Editing an antibody against Cag_1992

The starting design is an antibody Fv whose loops sit across a loop-rich face of its target, the UPF0102 protein Cag_1992 from Chlorobium chlorochromatii. All structures and outcomes here are computed predictions, and real binding may differ.

Target: MNPPNSTCELGRQGEALAATYLQNEGYQILERNYRFRHNEIDLIALDGSTLCFVEVKARLSNKAGSPLDAVTVAKQREIIRAAQAYLTFSGQECDCRFDVIGVNVHAMHEARISSFTIEHIKDAFWVEQ

Starting design: VH: QVQLVQSGAEVKKPGASVKVSCKASGYTFTKAVINWMRQAPGQGLEWMGWINNLNGRTKYADKFQGRVTFTLDTSISTAYMELSRLRSDDTAVYYCARAKMMFSRALVYWGQGTLVTVSS VL: DVVMTQSPLSLPVTLGQPASISCRSSQSLLRISGRNNLHWYLQKPGQSPQLLIYKVSFRASGVPDRFSGSGSGTDFTLKISRVEAEDVGVYYCMQKKDDVYTFGQGTKLEIK

Backbone model:
């Protein structure tokens, strides 16, 4: 087991925890790490009738604040571009939503997240029309 | 062009069941959510629930829970609504409908409606 | 559950005059994203409902610009700047929250 030594490894573990959280909440995971050109969506999942495009933010901090604050306008635009490509390619015509999941890491044990909390912000941002 | 075509009118007795079909064309059937509504004579629209054609999951309005069932036949691109233990106040026009676009929750495409009459 | 309340329920209007329909929700429809999932439908006599306005203020394809929508949170308004004979029918507001749709009671617009 590798120690956490980069945001890449922490991000990977956080995404796995977020996926488990969504499955426990009754979501169906459709994609992980969907890519279009240089744009990426961490998770794509169904919440009943709604297709959710999910950005996951894992952090080694007990700082207050919304995980949405960590998703810049530029990042939001990237996620939106990838979502548009996904919908075009897949032909999905479901209603959709953009969510942010914060994985607040409280403790690590042997390079694995051992204590954390989830903050799920549904419908966190949207396409300007 | 997306079309939703519903089965014809039905006359039923109290206590029976009715099954209304909604056949879809012009889109990939398994990638949309079908909503069901009804409208009693002279009354407003009432949402009954939805079925997600991708995975078959359903949600039913509380009023209909236990009496309504939504199903799919993907081989013929058709959704079904079955309402059991019919009462005279179930007399209504039943509609299926779906949204058009990924960034809209509006129900854009509506079936023509199916009149179900429940009378003794 | 969200309750949608329309006012008035009956709206007699003289041709060419403006009309206004109110829709109030029991809970705020304003999302963190800044959007409100509030839509307006017109059901003409003998027809299926048709989408008129979506997401508060956007006209559906083919809807004349005499129709406009506004509002946010709990209070929403549909306006017709000059009523025409083809505008007769029942107007519904509708919301979607938590995968549940709720219609207002309907407003019957009639020509005096």
């Amino acid at each position: 087991m590798n120690p956490p030594n980069s945001t890449c490894e922490l991000g990977r573990q956080g995404e796995a925890l977020a996926a488990t959280y969504l499955q426990n909440e009754g979501y169906q995971i459709l994609e992980r790490n969907y890519r279009f050109r240089h744009n990426e969506i961490d998770l794509i999942a169904l919440d009943g009738s709604t297709l959710c495009f999910v950005e996951v933010k894992a952090r080694l901090s007990n700082k207050a604040g919304s995980p949405l604050d960590a998703v810049t306008v530029a990042k939001q635009r990237e996620i939106i571009r990838a979502a548009q490509a996904y919908l075009t390619f897949s032909g999905q015509e479901c209603d959709c939503r953009f969510d942010v999941i914060g994985v607040n890491v409280h403790a690590m044990h042997e390079a694995r997240i051992s204590s954390f909390t989830i903050e799920h912000i549904k419908d966190a941002f949207w396409v300007e029309q | 062009q997306v079309q939703l075509v519903q089965s014809g009118a039905e006359v039923k007795k109290p206590g029976a069941s009715v099954k209304v079909s909604c056949k879809a064309s012009g889109y990939t059937f398994t990638k949309a959510v079908i909503n069901w509504m009804r409208q009693a004579p002279g009354q407003g629209l009432e949402w009954m629930g939805w079925i997600n054609n991708l995975n078959g999951r359903t949600k039913y309005a509380d009023k209909f829970q236990g009496r309504v069932t939504f199903t799919l036949d993907t081989s013929i691109s058709t959704a079904y609504m079955e309402l059991s233990r019919l009462r005279s106040d179930d007399t209504a026009v039943y509609y299926c409908a779906r949204a058009k676009m990924m960034f809209s929750r509006a129900l854009v495409y509506w079936g023509q409606g199916t009149l179900v009459t429940v009378s003794s | 559950d969200v309750v949608m309340t329309q006012s008035p329920l009956s709206l007699p209007v003289t041709l060419g005059q403006p009309a206004s329909i109110s829709c109030r929700s029991s809970q705020s429809l304003l999302r963190i994203s800044g959007r409100n999932n509030l839509h307006w439908y017109l059901q003409k006599p003998g027809q299926s409902p048709q989408l008129l306005i979506y997401k508060v203020s956007f006209r559906a394809s083919g809807v004349p610009d005499r129709f406009s929508g506004s509002g946010s949170g709990t209070d929403f308004t549909l306006k017709i700047s000059r009523v025409e004979a083809e505008d007769v029918g029942v107007y519904y507001c509708m919301q979607k929250k938590d995968d549940v749709y709720t219609f207002g009671q309907g407003t019957k617009l009639e020509i005096k």

Numbering is sequential along each chain. Antibody residues are marked heavy or light, and all others belong to the target. Heavy CDR1 lies along S90 to E93, heavy CDR2 covers G48 and S49, and heavy CDR3 reaches a largely hydrophobic patch around L87, F98 and W126. Light CDR1 gathers around D123. Each round edits the parent sequence, meaning the best design so far.

1. True or false: heavy W50S with light S33M changes binding very little. False; predicted binding deteriorates, and the parent sequence stays. Heavy W50 rests against G48 and S49, while light S33 hydrogen-bonds to D123. With both replaced, the antibody cannot be placed reliably. Losing either the broad ring or the small hydroxyl could be responsible.

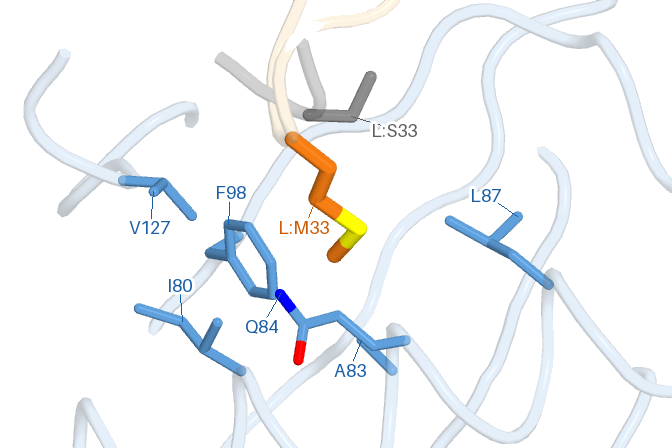
Light S33M is shown near target Q84, L87 and F98, with the old binder laid onto the new pose, the old side chain gray, the new one orange and target residues blue. Dashes in these pictures mark polar contacts in a single prediction; only those that persist from model to model count as bonds in the text.

2. Is heavy M101P likely to hurt the interaction? No, it is predicted to help greatly, and it enters the parent sequence. In heavy CDR3, the methionine only grazes E93 and C94, whereas proline settles against L87 and E93. Heavy R98 also gains a hydrogen bond to the E93 backbone, although heavy F103 leaves Q84 and F98. Proline restricts the backbone, so it may hold the loop in a shape that fits.

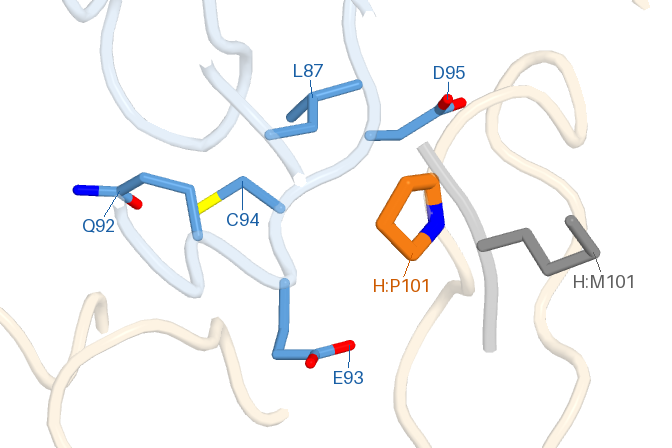
Heavy M101P is shown with target L87, E93 and C94.

3. Is heavy A99P with heavy M102F a gain or a loss? Seemingly neither; predicted binding is about the same, and neither edit is kept. Heavy position 99 stays at the fringe of E93 and D95. Phenylalanine covers the same hydrophobic patch as methionine, adding Q84 and a backbone hydrogen bond to D95, while heavy R98 loses its bond to the E93 backbone. These changes may offset each other.

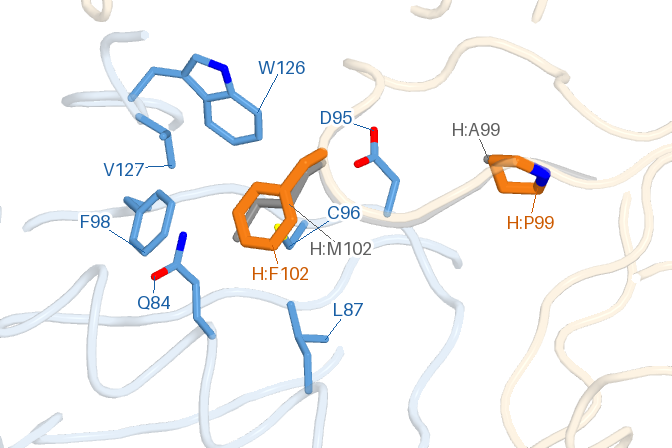
Heavy M102F and A99P are shown with target Q84, L87, D95 and W126.

4. True or false: heavy N52Y with light I32Q leaves binding much as it is. True, by prediction, so the parent sequence stands. In heavy CDR2, tyrosine trades a hydrogen bond to the G48 backbone for one to Q92 and lies against L46 and C94. The glutamine in light CDR1 keeps I121, leaves A124 and bonds to E119. Heavy N55 and R57 lose their bonds to Q28 and G26, which may cancel any benefit.

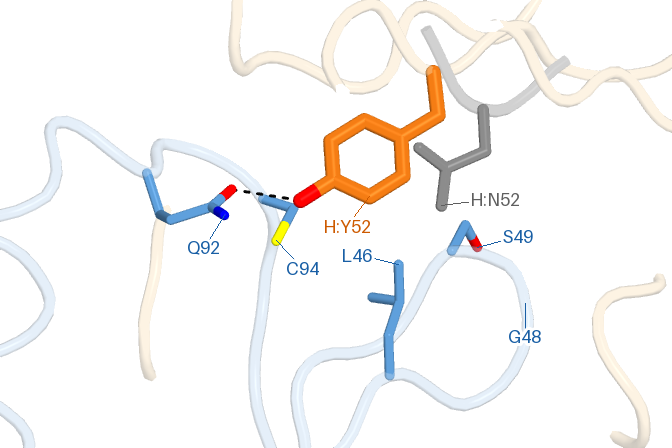
Heavy N52Y is shown with target L46, G48, Q92 and C94.

5. Would heavy M102F with light I32P harm binding? No, a large improvement is predicted, and both edits are carried forward. Phenylalanine again adds Q84 and a backbone bond to D95. The proline keeps I121 and touches D123 in place of A124. Elsewhere, heavy R105 gains a salt bridge to D123, and light K55 meets W126. Comparison with round 3 hints that proline usefully shapes light CDR1, but neither edit is tested alone.

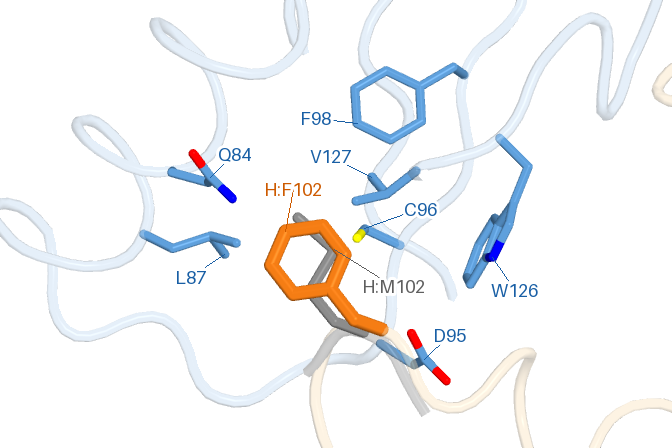
Heavy M102F is shown with target Q84, L87, F98 and V127.

6. Do heavy R98N and heavy F102M amount to a gain or a loss? The prediction is a wash, and both are set aside. The short, neutral asparagine gives up arginine's salt bridge to E93, while methionine still covers L87, C96, F98 and V127. This suggests that the salt bridge is dispensable here and that the patch accepts either hydrophobic side chain.

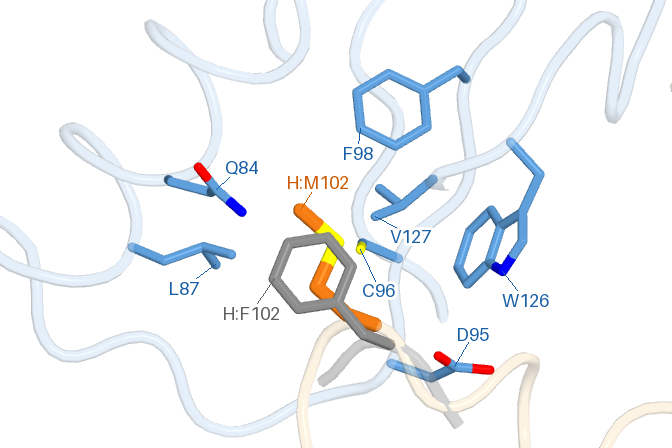
Heavy F102M is shown with target L87, C96, F98 and W126.

7. True or false: heavy A32S with light D99N makes little difference. True; modelled binding holds level, and the parent sequence is unchanged. Heavy position 32 hardly reaches E93 and C94 either way. In light CDR3, asparagine replaces a like-charge approach to D47 with hydrogen bonds. That looks favorable, but heavy K31 and R105 lose bonds to the backbone of C94 and C96, possibly evening things out.

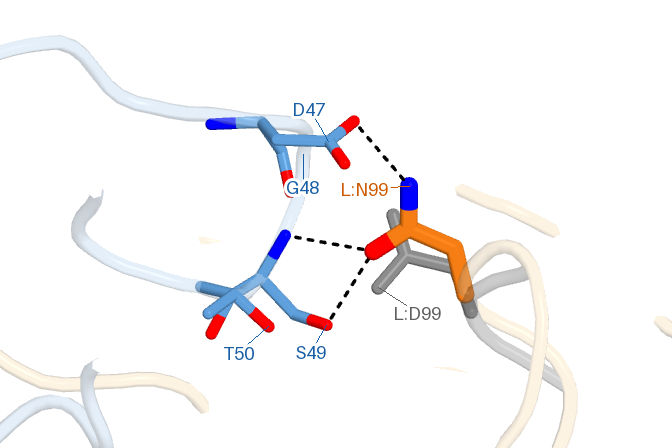
Light D99N is shown with target D47, S49 and T50.

8. Are heavy K31M and heavy F102Y likely to hurt the interaction? Yes, predicted binding is far worse, and both are dropped. In the parent sequence, heavy K31 lies against G91 and Q92 and pairs its backbone with E93 and C94, while heavy F102 occupies the hydrophobic patch. The variant has no dependable placement. Losing lysine's charge or burying tyrosine's hydroxyl might be costly, but the two cannot be separated.

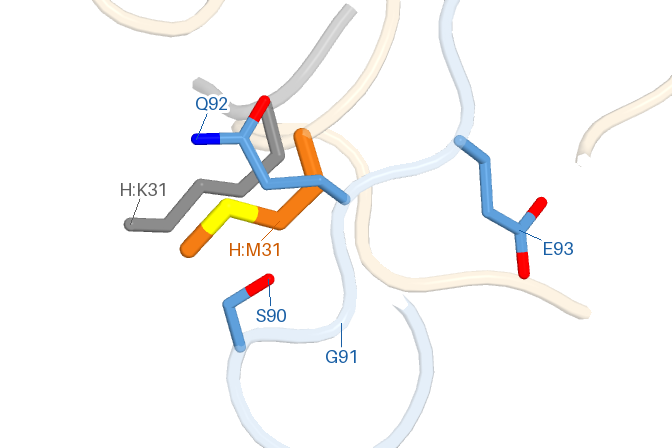
Heavy K31M is shown with target S90, G91, Q92 and E93.

9. Would you call heavy Y27R with heavy A32H a gain or a loss? Apparently neither, as computed binding barely moves, and the parent sequence stays. Arginine loses the tyrosine's contact with E93, while the histidine and heavy T28 both gain hydrogen bonds to it. Heavy CDR1 seems simply to hold the same glutamate in another way.

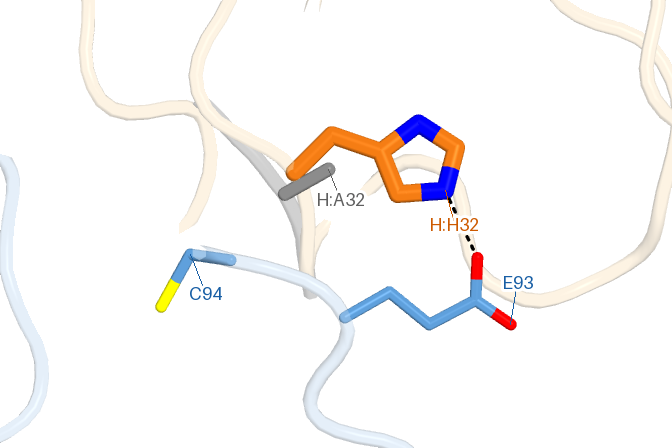
Heavy A32H is shown with target E93 and C94.

10. True or false: heavy K31F with heavy P101N changes binding very little. False; predicted binding falls sharply, and neither edit survives. Both original residues meet the target loop around E93, and without them the docking is too uncertain to read contacts from. A bulky ring may fit poorly where lysine lies, and asparagine may loosen a loop that proline restrains.

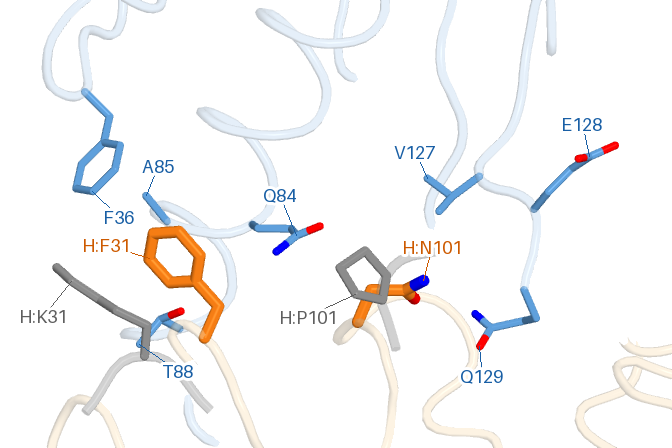
Heavy K31F and P101N are shown near target F36, Q84, T88 and V127, with the old binder laid onto the new pose.

11. Should we expect heavy R57T with light S33L to hurt? Yes, predicted binding weakens, so the parent sequence stands. Threonine loses arginine's hydrogen bond to the G26 backbone. Leucine touches L68, giving up serine's backbone pairing with D123 and its contact with F125. Light R31 and P32 also stop nestling against D123, suggesting that the larger side chain displaces the loop, though the heavy edit may share the blame.

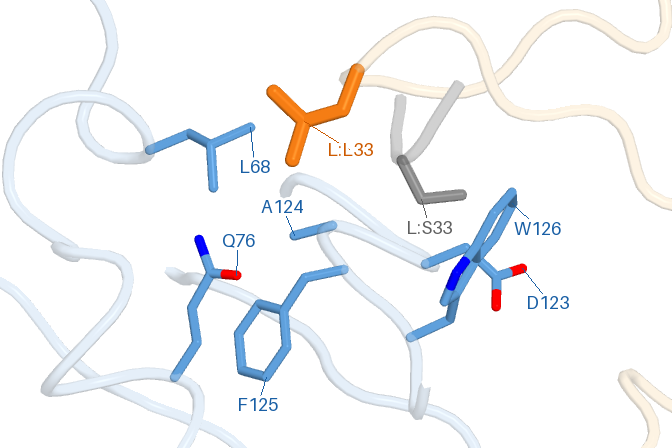
Light S33L is shown with target L68, D123 and F125.

12. Is heavy R105G with light N37S a gain or a loss? Seemingly a slight gain in predicted binding, and both join the parent sequence. Glycine keeps the backbone hydrogen bond to D95 but gives up arginine's links to C96 and D123. Light position 37 loses only a glancing contact with D123. Meanwhile, light S33 regains a hydrogen bond to D123, and heavy F102 reaches W126. The smaller residues may give their neighbors room to settle.

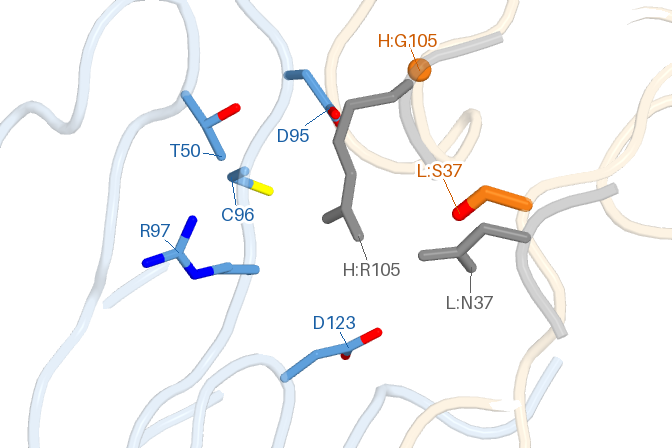
Heavy R105G and light N37S are shown with target D95, C96 and D123.

13. True or false: heavy N55R with heavy S104R has little effect. False; modelled binding worsens, and both are discarded. Heavy R55 still touches Q28 but lacks asparagine's hydrogen bond. Heavy R104 turns a marginal position into one with a backbone bond to D95 and a salt bridge to D123. However, heavy F102 loses V127 and light P32 loses D123. The long arginines may disturb an interface where light R31 and R35 already pair with that aspartate.

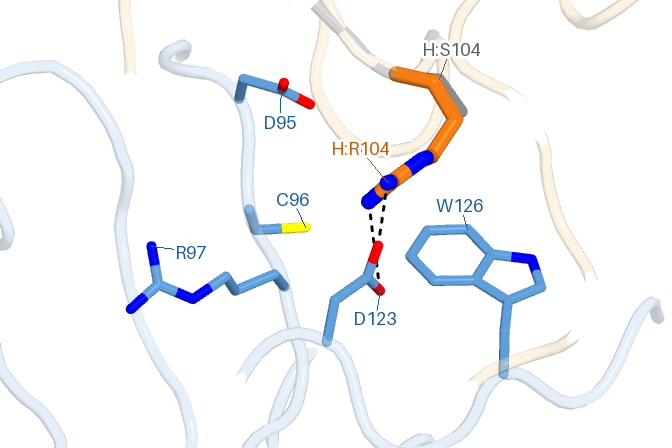
Heavy S104R is shown with target D95, R97 and D123.

14. Is heavy F102K with light K96L likely to damage the interaction? Yes, binding is expected to weaken, and the parent sequence is retained. The new lysine bonds to Q84 and D95 and touches W126, but abandons L87, C96, F98 and V127. In light CDR3, leucine loses the salt bridge to D95 and the hydrogen bond to T50. Both look mismatched, with a charge facing a greasy patch and a hydrocarbon facing polar partners.

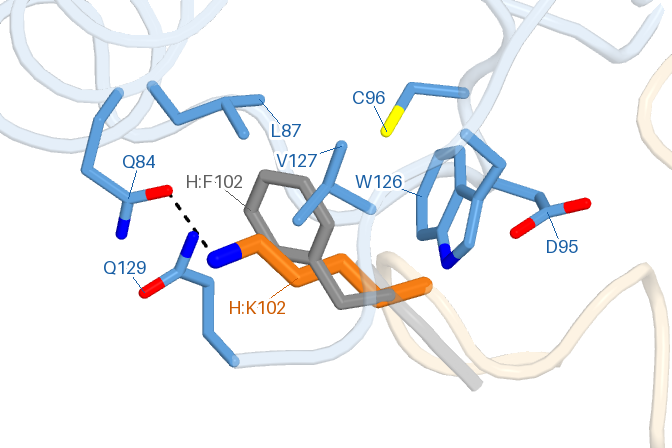
Heavy F102K is shown with target Q84, L87, D95 and W126.

The best design overall comes from round 12 and carries heavy M101P, M102F and R105G with light I32P and N37S. It is predicted to bind far better than the start, and its interface is modelled with confidence.

Final design: VH: QVQLVQSGAEVKKPGASVKVSCKASGYTFTKAVINWMRQAPGQGLEWMGWINNLNGRTKYADKFQGRVTFTLDTSISTAYMELSRLRSDDTAVYYCARAKPFFSGALVYWGQGTLVTVSS VL: DVVMTQSPLSLPVTLGQPASISCRSSQSLLRPSGRNSLHWYLQKPGQSPQLLIYKVSFRASGVPDRFSGSGSGTDFTLKISRVEAEDVGVYYCMQKKDDVYTFGQGTKLEIK

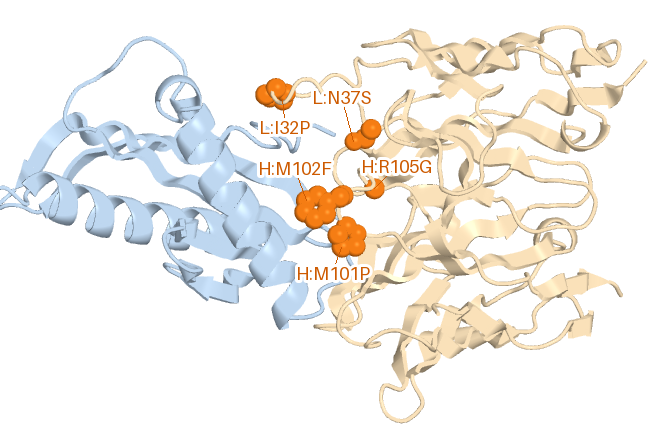
The whole final complex is shown with the target pale blue, the antibody pale orange and the side chains that differ from the start as orange spheres.

The predictions favor a heavy CDR3 with proline at position 101, the only edit shown to help alone, followed by a hydrophobic phenylalanine or methionine over L87, C96, F98, W126 and V127. Around the target's acidic residues, the favored design pairs light R31 and R35 with D123 and light K96 with D95. Compact residues suit the same region: light P32, light S33 and heavy G105. Heavy K31 lies along G91 to E93, heavy W50 lays an aromatic ring over G48 and S49, and heavy N55 and R57 supply hydrogen bonds to Q28 and G26.

The warnings are less certain, since each comes from paired edits. The predictions lean against large hydrophobic residues at heavy 31 or light 33, polar or charged groups at heavy 102, and extra arginines at heavy 55 and 104. They also discourage giving up heavy W50, heavy R57, heavy P101 or light K96.